# Mutating a minibinder against an Enterobacteriaceae acetyltransferase

Our target is an acetyltransferase from Enterobacteriaceae, possibly a single domain of it: MKNYLKLNVKEKNIQIADQVIIDETAGEVVIGANTRICHGAVIQGPVVIGANCLIGNYAFIRPGTIISNGVKIGFATEIKNAVIEAEATIGPQCFIADSVVANQAYLGAQVRTSNHRLDEQPVSVRTPEGIIATGCDKLGCYIGQRSRLRG

Our starting minibinder is: MIDKIEEKIREIKEEVREEVREESEDGDFEPPDSPEAYEKMDEYSKRLLLKYDLRLLKKFKKLKKEILQ

Structure prediction before any mutation:
Amino acid sequence: MKNYLKLNVKEKNIQIADQVIIDETAGEVVIGANTRICHGAVIQGPVVIGANCLIGNYAFIRPGTIISNGVKIGFATEIKNAVIEAEATIGPQCFIADSVVANQAYLGAQVRTSNHRLDEQPVSVRTPEGIIATGCDKLGCYIGQRSRLRG
Amino acid sequence: MIDKIEEKIREIKEEVREEVREESEDGDFEPPDSPEAYEKMDEYSKRLLLKYDLRLLKKFKKLKKEILQ
């Protein structure tokens, strides 16, 4: 049933490009006003995306994700079961899972959280410049403002 | 209702900040807002920050369940 979504897109100035897949079979996808979803992005609910966001080409937003207002998500970045706080910028080809990205954080290219660990050790955040292991538990990390997370 | 999500996040952060401050030796905990501020923290303050971060993770997991139904 796409009529409900299309009505909300028009009323809220939501721009959804060609080849975007919004899959609500596991839960609702909510998108805020003035948000742009770029070509080839895939969003699998349940997901909430705030207002004034940019979801980059071929980004993959997976279930359990909350993206707050003013967030920018880079090309081909994958986000799963995470909270992205307002005004954060996440660069291209990142993998952010089971974690929280801090308000106004800037993450460069290829920042990657480890997957949920079966050995119950704290997960880690990998960058092209090394591994960052602070602010994490065995399920996820609080990422941002106090770490140098360059791509 | 997206505006309410940001409000809830601010409330959670303030709540956890105060919890950590009450548990601190002199009540002077403030989470850093930059890498430079973090690098200036002593080891005791960094342990408080870890406590703050872990509590935020727990509360944000609860928030996700409430919002995403």
């Amino acid at each position: 049933m796409k009529n409900y979504l299309k009505l909300n897109v028009k009323e809220k100035n939501i721009q959804i490009a060609d080849q975007v897949i919004i899959d609500e079979t596991a839960g609702e996808v909510v998108i805020g006003a003035n948000t742009r979803i770029c070509h080839g992005a895939v969003i699998q609910g349940p997901v909430v995306i705030g207002a004034n966001c940019l979801i980059g080409n071929y980004a993959f937003i997976r279930p359990g994700t909350i993206i707050s207002n003013g967030v920018k998500i880079g090309f081909a970045t994958e986000i799963k079961n995470a909270v992205i706080e307002a005004e954060a910028t996440i660069g291209p080809q990142c993998f952010i899972a089971d974690s929280v990205v801090a308000n106004q954080a800037y993450l460069g290219a290829q920042v990657r959280t480890s997957n949920h660990r079966l050995d119950e050790q704290p997960v880690s955040v990998r960058t092209p410049e090394g591994i960052i292991a602070t602010g994490c538990d065995k399920l996820g990390c609080y990422i941002g403002q106090r770490s140098r997370l360059r791509g | 209702m997206i505006d309410k999500i940001e409000e809830k996040i601010r409330e959670i952060k303030e709540e956890v900040r105060e919890e950590v401050r009450e548990e601190s030796e002199d009540g002077d905990f403030e989470p850093p807002d930059s890498p430079e501020a973090y690098e200036k923290m002593d080891e005791y303050s960094k342990r408080l920050l870890l406590k703050y971060d872990l509590r935020l993770l727990k509360k944000f997991k609860k928030l996700k369940k409430e919002i995403l139904q």

Every structure and effect we discuss comes from a predictive model rather than a measurement, so real binding may differ.

## Design 1: p.Leu57Arg

We begin with the starting binder as our reference and apply p.Leu57Arg. This leucine, in helix 3, rests against the target's Val100, Gly140, Cys141 and Tyr142.

The mutation is predicted to destabilize the complex severely, so we keep leucine. The model cannot place the arginine variant with confidence, which leaves no contacts to interpret. A long, charged side chain probably suits this largely nonpolar patch poorly.

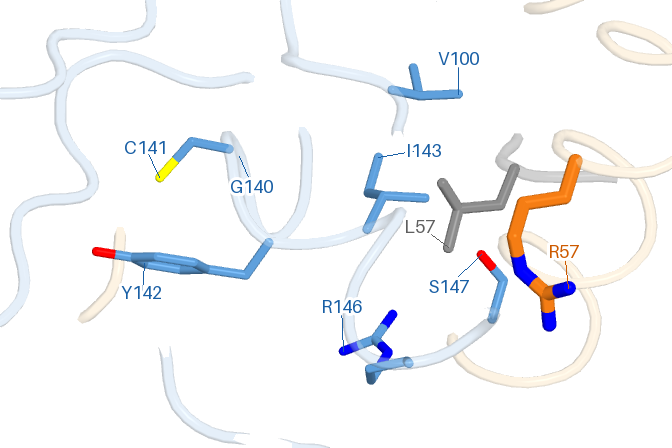
Here is p.Leu57Arg near the target's Val100, Cys141 and Tyr142, with the old side chain gray, the new one orange and target residues blue. These views use one predicted model apiece and draw its polar contacts as dashes; a bond that most other predictions lack is treated as absent in the text.

## Design 2: p.Asp33Gly

Next, p.Asp33Gly removes a side chain from a binder loop, where the aspartate only grazes the target's Gln145.

The change is predicted to be neutral, and the reference stays. Glycine makes similarly faint contact, suggesting that this side chain contributes little.

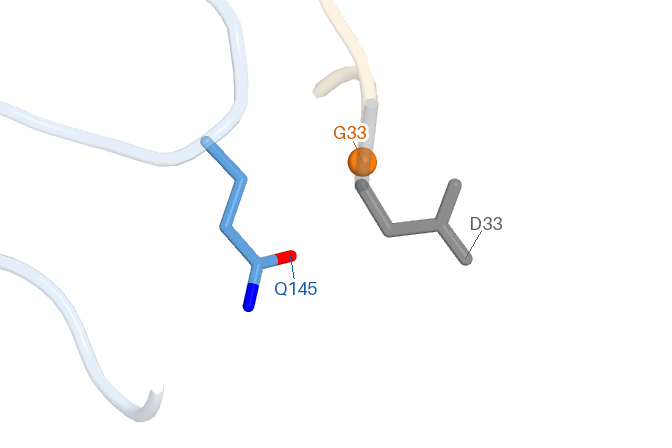
We see p.Asp33Gly beside the target's Gln145.

## Design 3: p.Glu6Tyr

In helix 1, Glu6 lies against the target's Asn69 and hydrogen-bonds to it. Our mutation is p.Glu6Tyr.

This design ranks far worse and is dropped. Tyrosine touches the target's Ser68 and Asn69 without the hydrogen bond, and the binder's Leu68 loses the target's Val47. A bulky, rigid ring may sit awkwardly against this polar loop.

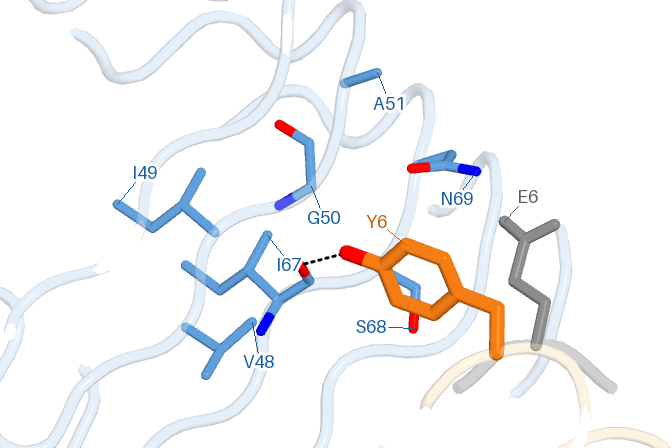
This view shows p.Glu6Tyr with the target's Gly50, Ser68 and Asn69.

## Design 4: p.Pro35Tyr

Now consider p.Pro35Tyr in helix 2, where proline leans on the target's Arg146 and Arg148.

The ranking is essentially unchanged, so proline stays. Tyrosine keeps Arg146 but not Arg148, while the binder's Asp53 gains a hydrogen bond to the backbone of the target's Gly135. The gains and losses may simply offset each other.

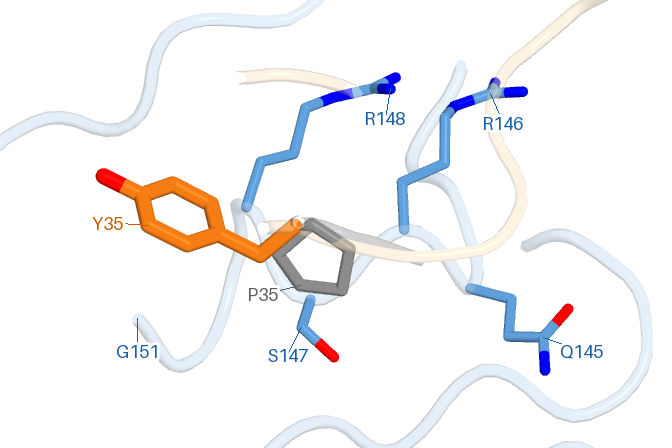
Here p.Pro35Tyr appears alongside the target's Arg146, Ser147 and Arg148.

## Design 5: p.Leu68Pro

Near the end of helix 3, Leu68 covers the target's Pro46, Val47, Val48, Gly64 and Ile66. We make p.Leu68Pro.

Binding is predicted to weaken sharply, and we discard the mutation. Proline leaves that patch for the target's Glu28 and Val30, and contacts change elsewhere along the binder. It probably covers too little hydrophobic surface and, lacking a backbone amide hydrogen, may also distort the helix end.

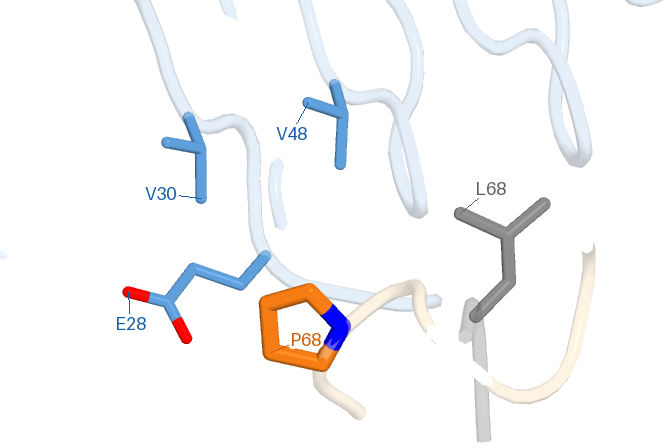
With the old binder overlaid on the new pose, p.Leu68Pro is shown near the target's Glu28, Val30 and Val48.

## Design 6: p.Phe60Tyr

What about adding a hydroxyl with p.Phe60Tyr? In helix 3, Phe60 contacts the target's Glu85 and Val100.

The predicted effect is neutral, and we stay with phenylalanine. Tyrosine retains both partners, reaches the target's Val83 and hydrogen-bonds to Glu85. However, the binder's Leu57 loses the target's Tyr142, and other contacts slip too. A new hydrogen bond need not bring a net gain.

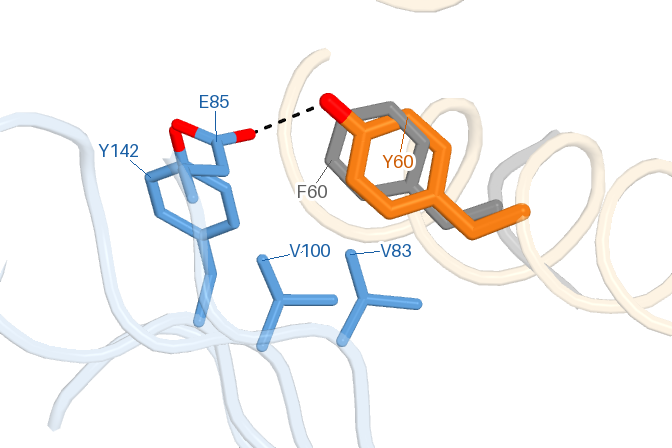
We see p.Phe60Tyr among the target's Val83, Glu85, Val100 and Tyr142.

## Design 7: p.Ile2Met

At the start of helix 1, Ile2 touches only the target's Gly50. The mutation here is p.Ile2Met.

It is predicted to be beneficial, and this design becomes the reference. Methionine keeps Gly50 and extends to the target's Ser68 and Asn69, probably because its longer, unbranched chain can follow the surface. Farther away, the binder's Asp53 gains a hydrogen bond to the backbone of the target's Gly135.

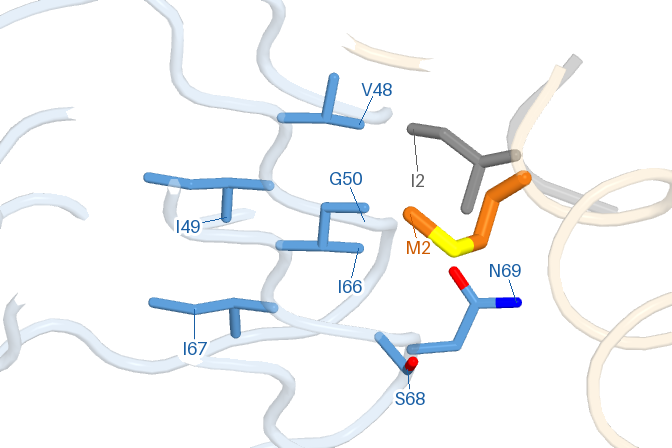
This is p.Ile2Met beside the target's Gly50, Ser68 and Asn69.

## Design 8: p.Leu68Phe

With p.Leu68Phe, we put an aromatic ring where the binder's leucine meets the target's Pro46, Val47, Val48, Gly64 and Ile66.

The mutation is predicted to stabilize the complex, so it joins Met2 in the reference. Phenylalanine preserves those contacts and adds the target's Thr65, while the binder's Met1 and Met2 now reach the target's Val48. The broad ring likely covers this hydrophobic patch more fully.

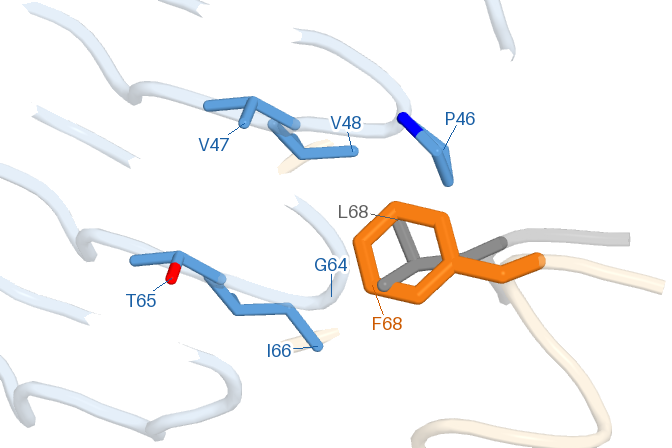
Here is p.Leu68Phe against the target's Pro46 to Val48 and Gly64 to Ile66.

## Design 9: p.Leu54Ile

The mutation p.Leu54Ile changes shape without changing size. In the reference, this helix 3 leucine sits against the target's Cys136 and Asp137.

The design ranks worse, and leucine remains. Isoleucine just brushes Cys136, and the neighboring binder residue Asp53 loses its hydrogen bond to the target's Gly135. Branching closer to the backbone probably leaves the side chain short of this loop.

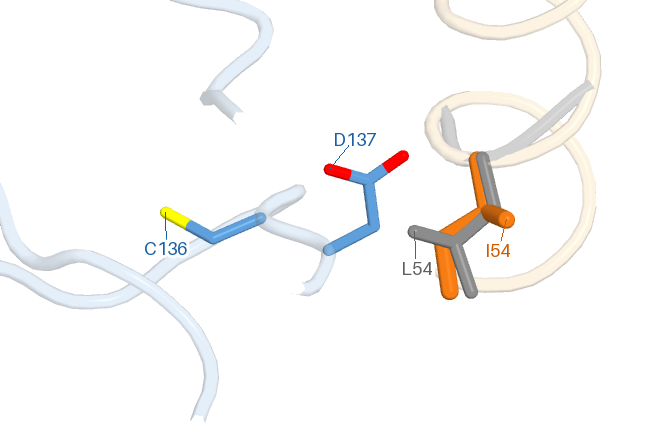
We see p.Leu54Ile next to the target's Cys136 and Asp137.

## Design 10: p.Asp53Glu

In helix 3, Asp53 forms a salt bridge with the target's Arg146, hydrogen-bonds to its Gly135 backbone and touches its Tyr142. We lengthen the side chain with p.Asp53Glu.

This is predicted to strengthen binding, and we carry it into the reference. Glutamate keeps the same interactions, but new hydrogen bonds appear nearby: from the binder's Tyr38 to the target's Arg146, and between the binder's Pro32 backbone and the target's Gln145. The extra methylene may let the salt bridge adopt a geometry that suits its neighbors.

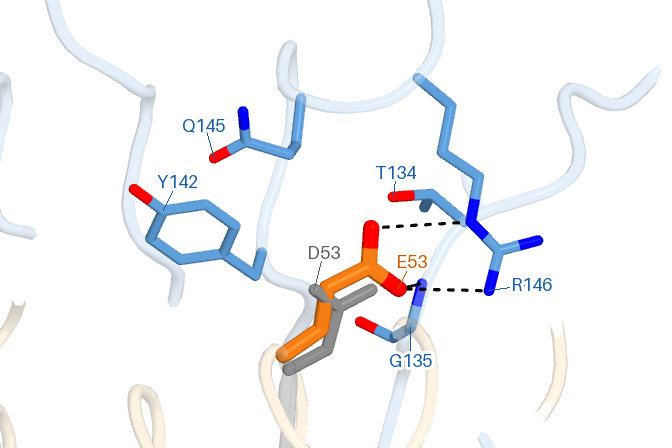
This view shows p.Asp53Glu with the target's Gly135, Tyr142, Gln145 and Arg146.

## Design 11: p.Glu53Ile

At the same position, p.Glu53Ile puts a hydrophobic side chain in place of the acid that engages the target's Gly135, Tyr142 and Arg146.

The mutation is predicted to be strongly deleterious, so glutamate stays. The binder shifts its pose, and isoleucine touches only Tyr142. It can form neither the salt bridge nor the hydrogen bond, which probably help fix the binder in place.

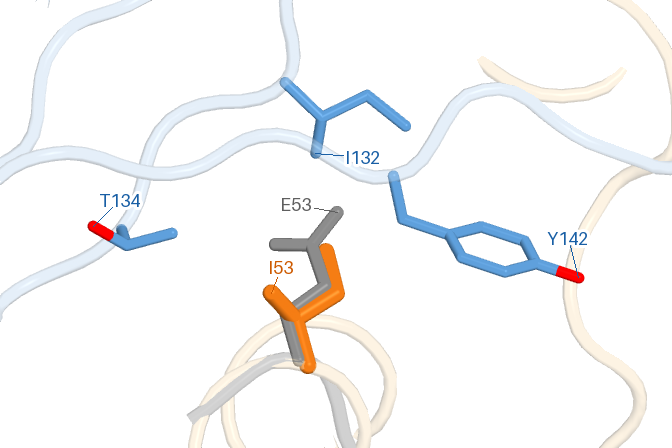
With the old binder overlaid on the new pose, p.Glu53Ile appears near the target's Ile132, Thr134 and Tyr142.

## Design 12: p.Lys64Glu

Now we reverse a charge in helix 3 with p.Lys64Glu. The lysine hydrogen-bonds to both the backbone and side chain of the target's Asn81, and touches its Val83.

This design ranks far below the reference and is set aside. Glutamate contacts the target's Ile66, Asn81 and Val83 and finds a hydrogen bond to its Ala82 backbone, but the bonds to Asn81 disappear. That site likely prefers a donor, a role lysine's amine can fill and a carboxylate cannot.

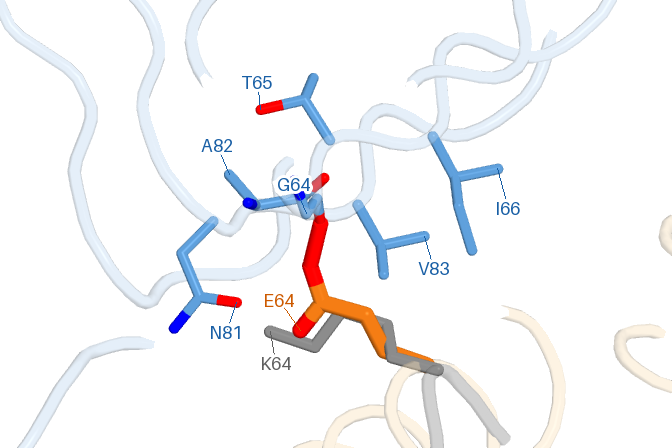
Here is p.Lys64Glu near the target's Ile66, Asn81, Ala82 and Val83.

## Design 13: p.Phe60Gly

In the current reference, the binder's Phe60 nestles against the target's Val83, Val100 and Tyr142. The mutation p.Phe60Gly removes its side chain.

We get a large predicted destabilization and retain phenylalanine. Glycine hardly reaches the valines, and the binder's Leu57 loses the target's Cys136 and Tyr142. The likely costs are a gap in the hydrophobic packing and a more flexible helix.

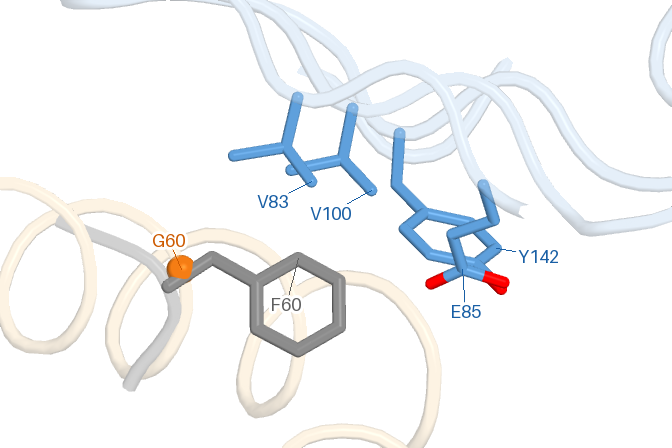
We see p.Phe60Gly with the target's Val83, Val100 and Tyr142.

## Design 14: p.Phe68Leu

With p.Phe68Leu, we restore the binder's original residue, now alongside Glu53. The phenylalanine spans the target's Pro46 to Val48 and Gly64 to Ile66.

The reversion is predicted to weaken binding, so the ring stays. Leucine holds only Pro46, Gly64 and Ile66, and the binder's Met2 loses the target's Val48. This agrees with design 8: broader coverage seems to help here.

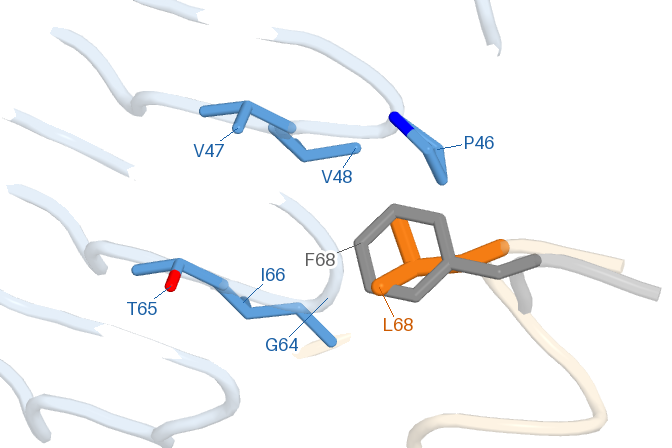
This is p.Phe68Leu beside the target's Pro46, Val48, Gly64 and Ile66.

## Design 15: p.Glu53Arg

Next comes p.Glu53Arg, replacing the binder's partner for the target's Arg146 and Gly135 backbone with a positive residue.

It ranks far worse, and the reference is unchanged. Arginine touches only the target's Tyr142, and even distant helix 1 loses contacts with the target's Ser68, Asn69 and Glu85. Repulsion from Arg146 may add to the cost of losing the salt bridge and hydrogen bond.

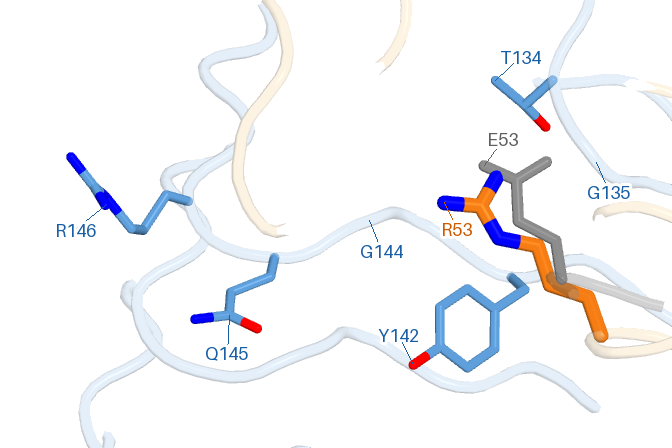
Here p.Glu53Arg appears with the target's Gly135, Tyr142 and Arg146.

## Design 16: p.Pro32Gln

The binder's loop residue Pro32 lies against the target's Gln145 and hydrogen-bonds to it through its own backbone. We try p.Pro32Gln.

The mutation is predicted to be deleterious and is not kept. Glutamine makes no consistent target contact. The binder's Asp33 instead bonds to the backbone of the target's Gln145 and Arg146, while the binder's Tyr38 loses its hydrogen bond to Arg146. Proline's rigidity may hold the loop in a more favorable shape.

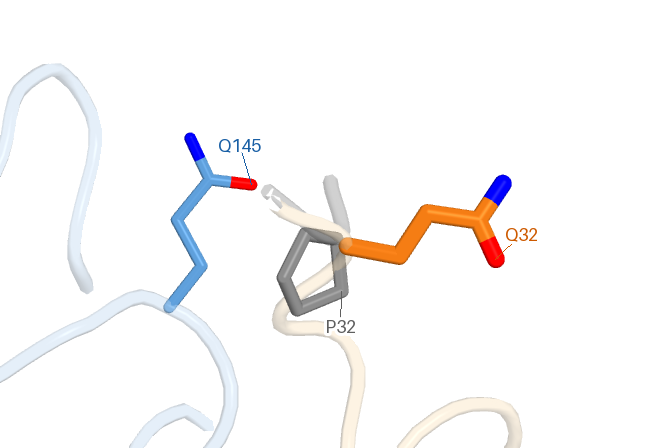
We see p.Pro32Gln near the target's Gln145.

## Design 17: p.Ile9Trp

Back in helix 1, Ile9 rests on the target's Glu85. We enlarge it with p.Ile9Trp.

Predicted binding weakens greatly, so isoleucine stays. Tryptophan actually hydrogen-bonds to Glu85 and reaches the target's Val100. Yet the binder's Lys13 no longer nestles against Glu85, and its Tyr38 and Leu49 lose interactions with the target's Arg146. The local gains do not explain the outcome; perhaps the large ring nudges the binder out of position.

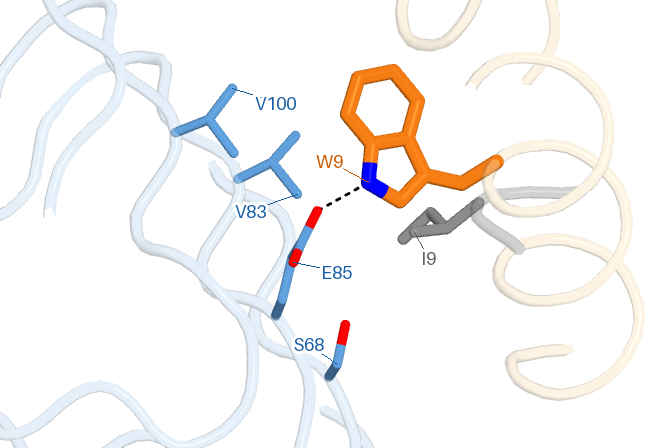
This view shows p.Ile9Trp with the target's Val83, Glu85 and Val100.

## Design 18: p.Glu53Ala

The mutation p.Glu53Ala trims to a methyl group the binder side chain that meets the target's Gly135, Tyr142 and Arg146.

The complex is predicted to be strongly destabilized, and we keep glutamate. Alanine retains only Tyr142, and the hydrogen bonds from the binder's Pro32 and Tyr38 vanish too. Since alanine adds neither bulk nor charge, the missing carboxylate is the likeliest problem shared with isoleucine and arginine.

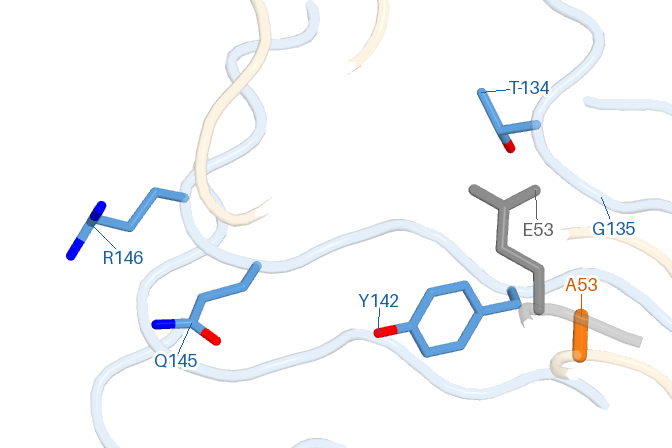
Here is p.Glu53Ala beside the target's Gly135, Tyr142 and Arg146.

## Design 19: p.Glu6Lys

In helix 1, Glu6 now touches the target's Ser68 and hydrogen-bonds to the backbone and side chain of its Asn69. We reverse the charge with p.Glu6Lys.

The change is predicted to be neutral, leaving the reference as it is. Lysine has no lasting target contact, while the binder's Ile5 picks up the target's Val48 and Ile66. Glutamate's hydrogen bonds therefore look dispensable, and the penalty for tyrosine more likely reflects its shape.

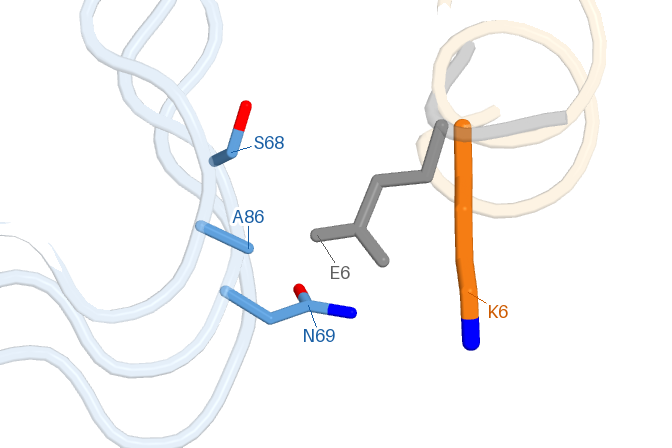
We see p.Glu6Lys near the target's Ser68, Asn69 and Ala86.

## What the predictions favor

Our best design comes from design 10 and combines p.Ile2Met, p.Asp53Glu and p.Leu68Phe. It ranks far better than the starting binder, and its interface is predicted with confidence.

Its sequence is: MMDKIEEKIREIKEEVREEVREESEDGDFEPPDSPEAYEKMDEYSKRLLLKYELRLLKKFKKLKKEIFQ

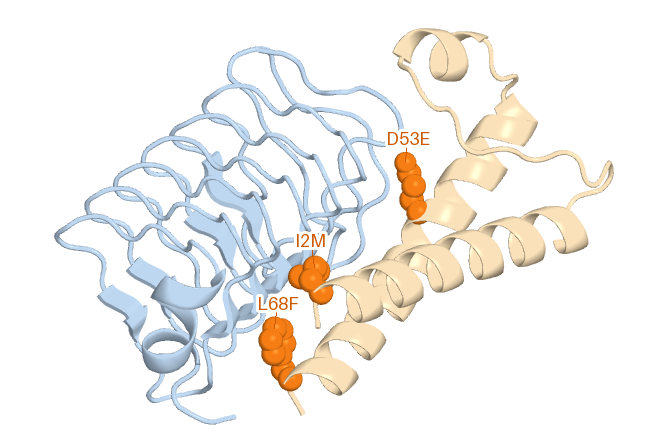
The final complex has the target in pale blue, the binder in pale orange and the mutated side chains as orange spheres.

So what does this target want? The predictions place much of the interface on the binder's helix 3. They favor an acid at position 53, preferably glutamate, facing the target's Arg146 and Gly135 backbone, and lysine at 64 donating hydrogen bonds to the target's Asn81. Around these, they favor well-fitted nonpolar side chains: leucines at 54 and 57, an aromatic ring at 60, and phenylalanine at 68 over the target's Pro46 to Val48 and Gly64 to Ile66.

Elsewhere in the binder, the model prefers methionine at 2, isoleucine over tryptophan at 9, and proline at 32. Positions 33 and 35 tolerate the substitutions tried, and position 6 accepts either charge.

The predictions argue against removing the acid at 53, reversing the charge at 64, or placing arginine at 57, isoleucine at 54, glycine at 60 or proline at 68. They also disfavor bulky rings at 6 and 9, even when a ring brings extra contacts.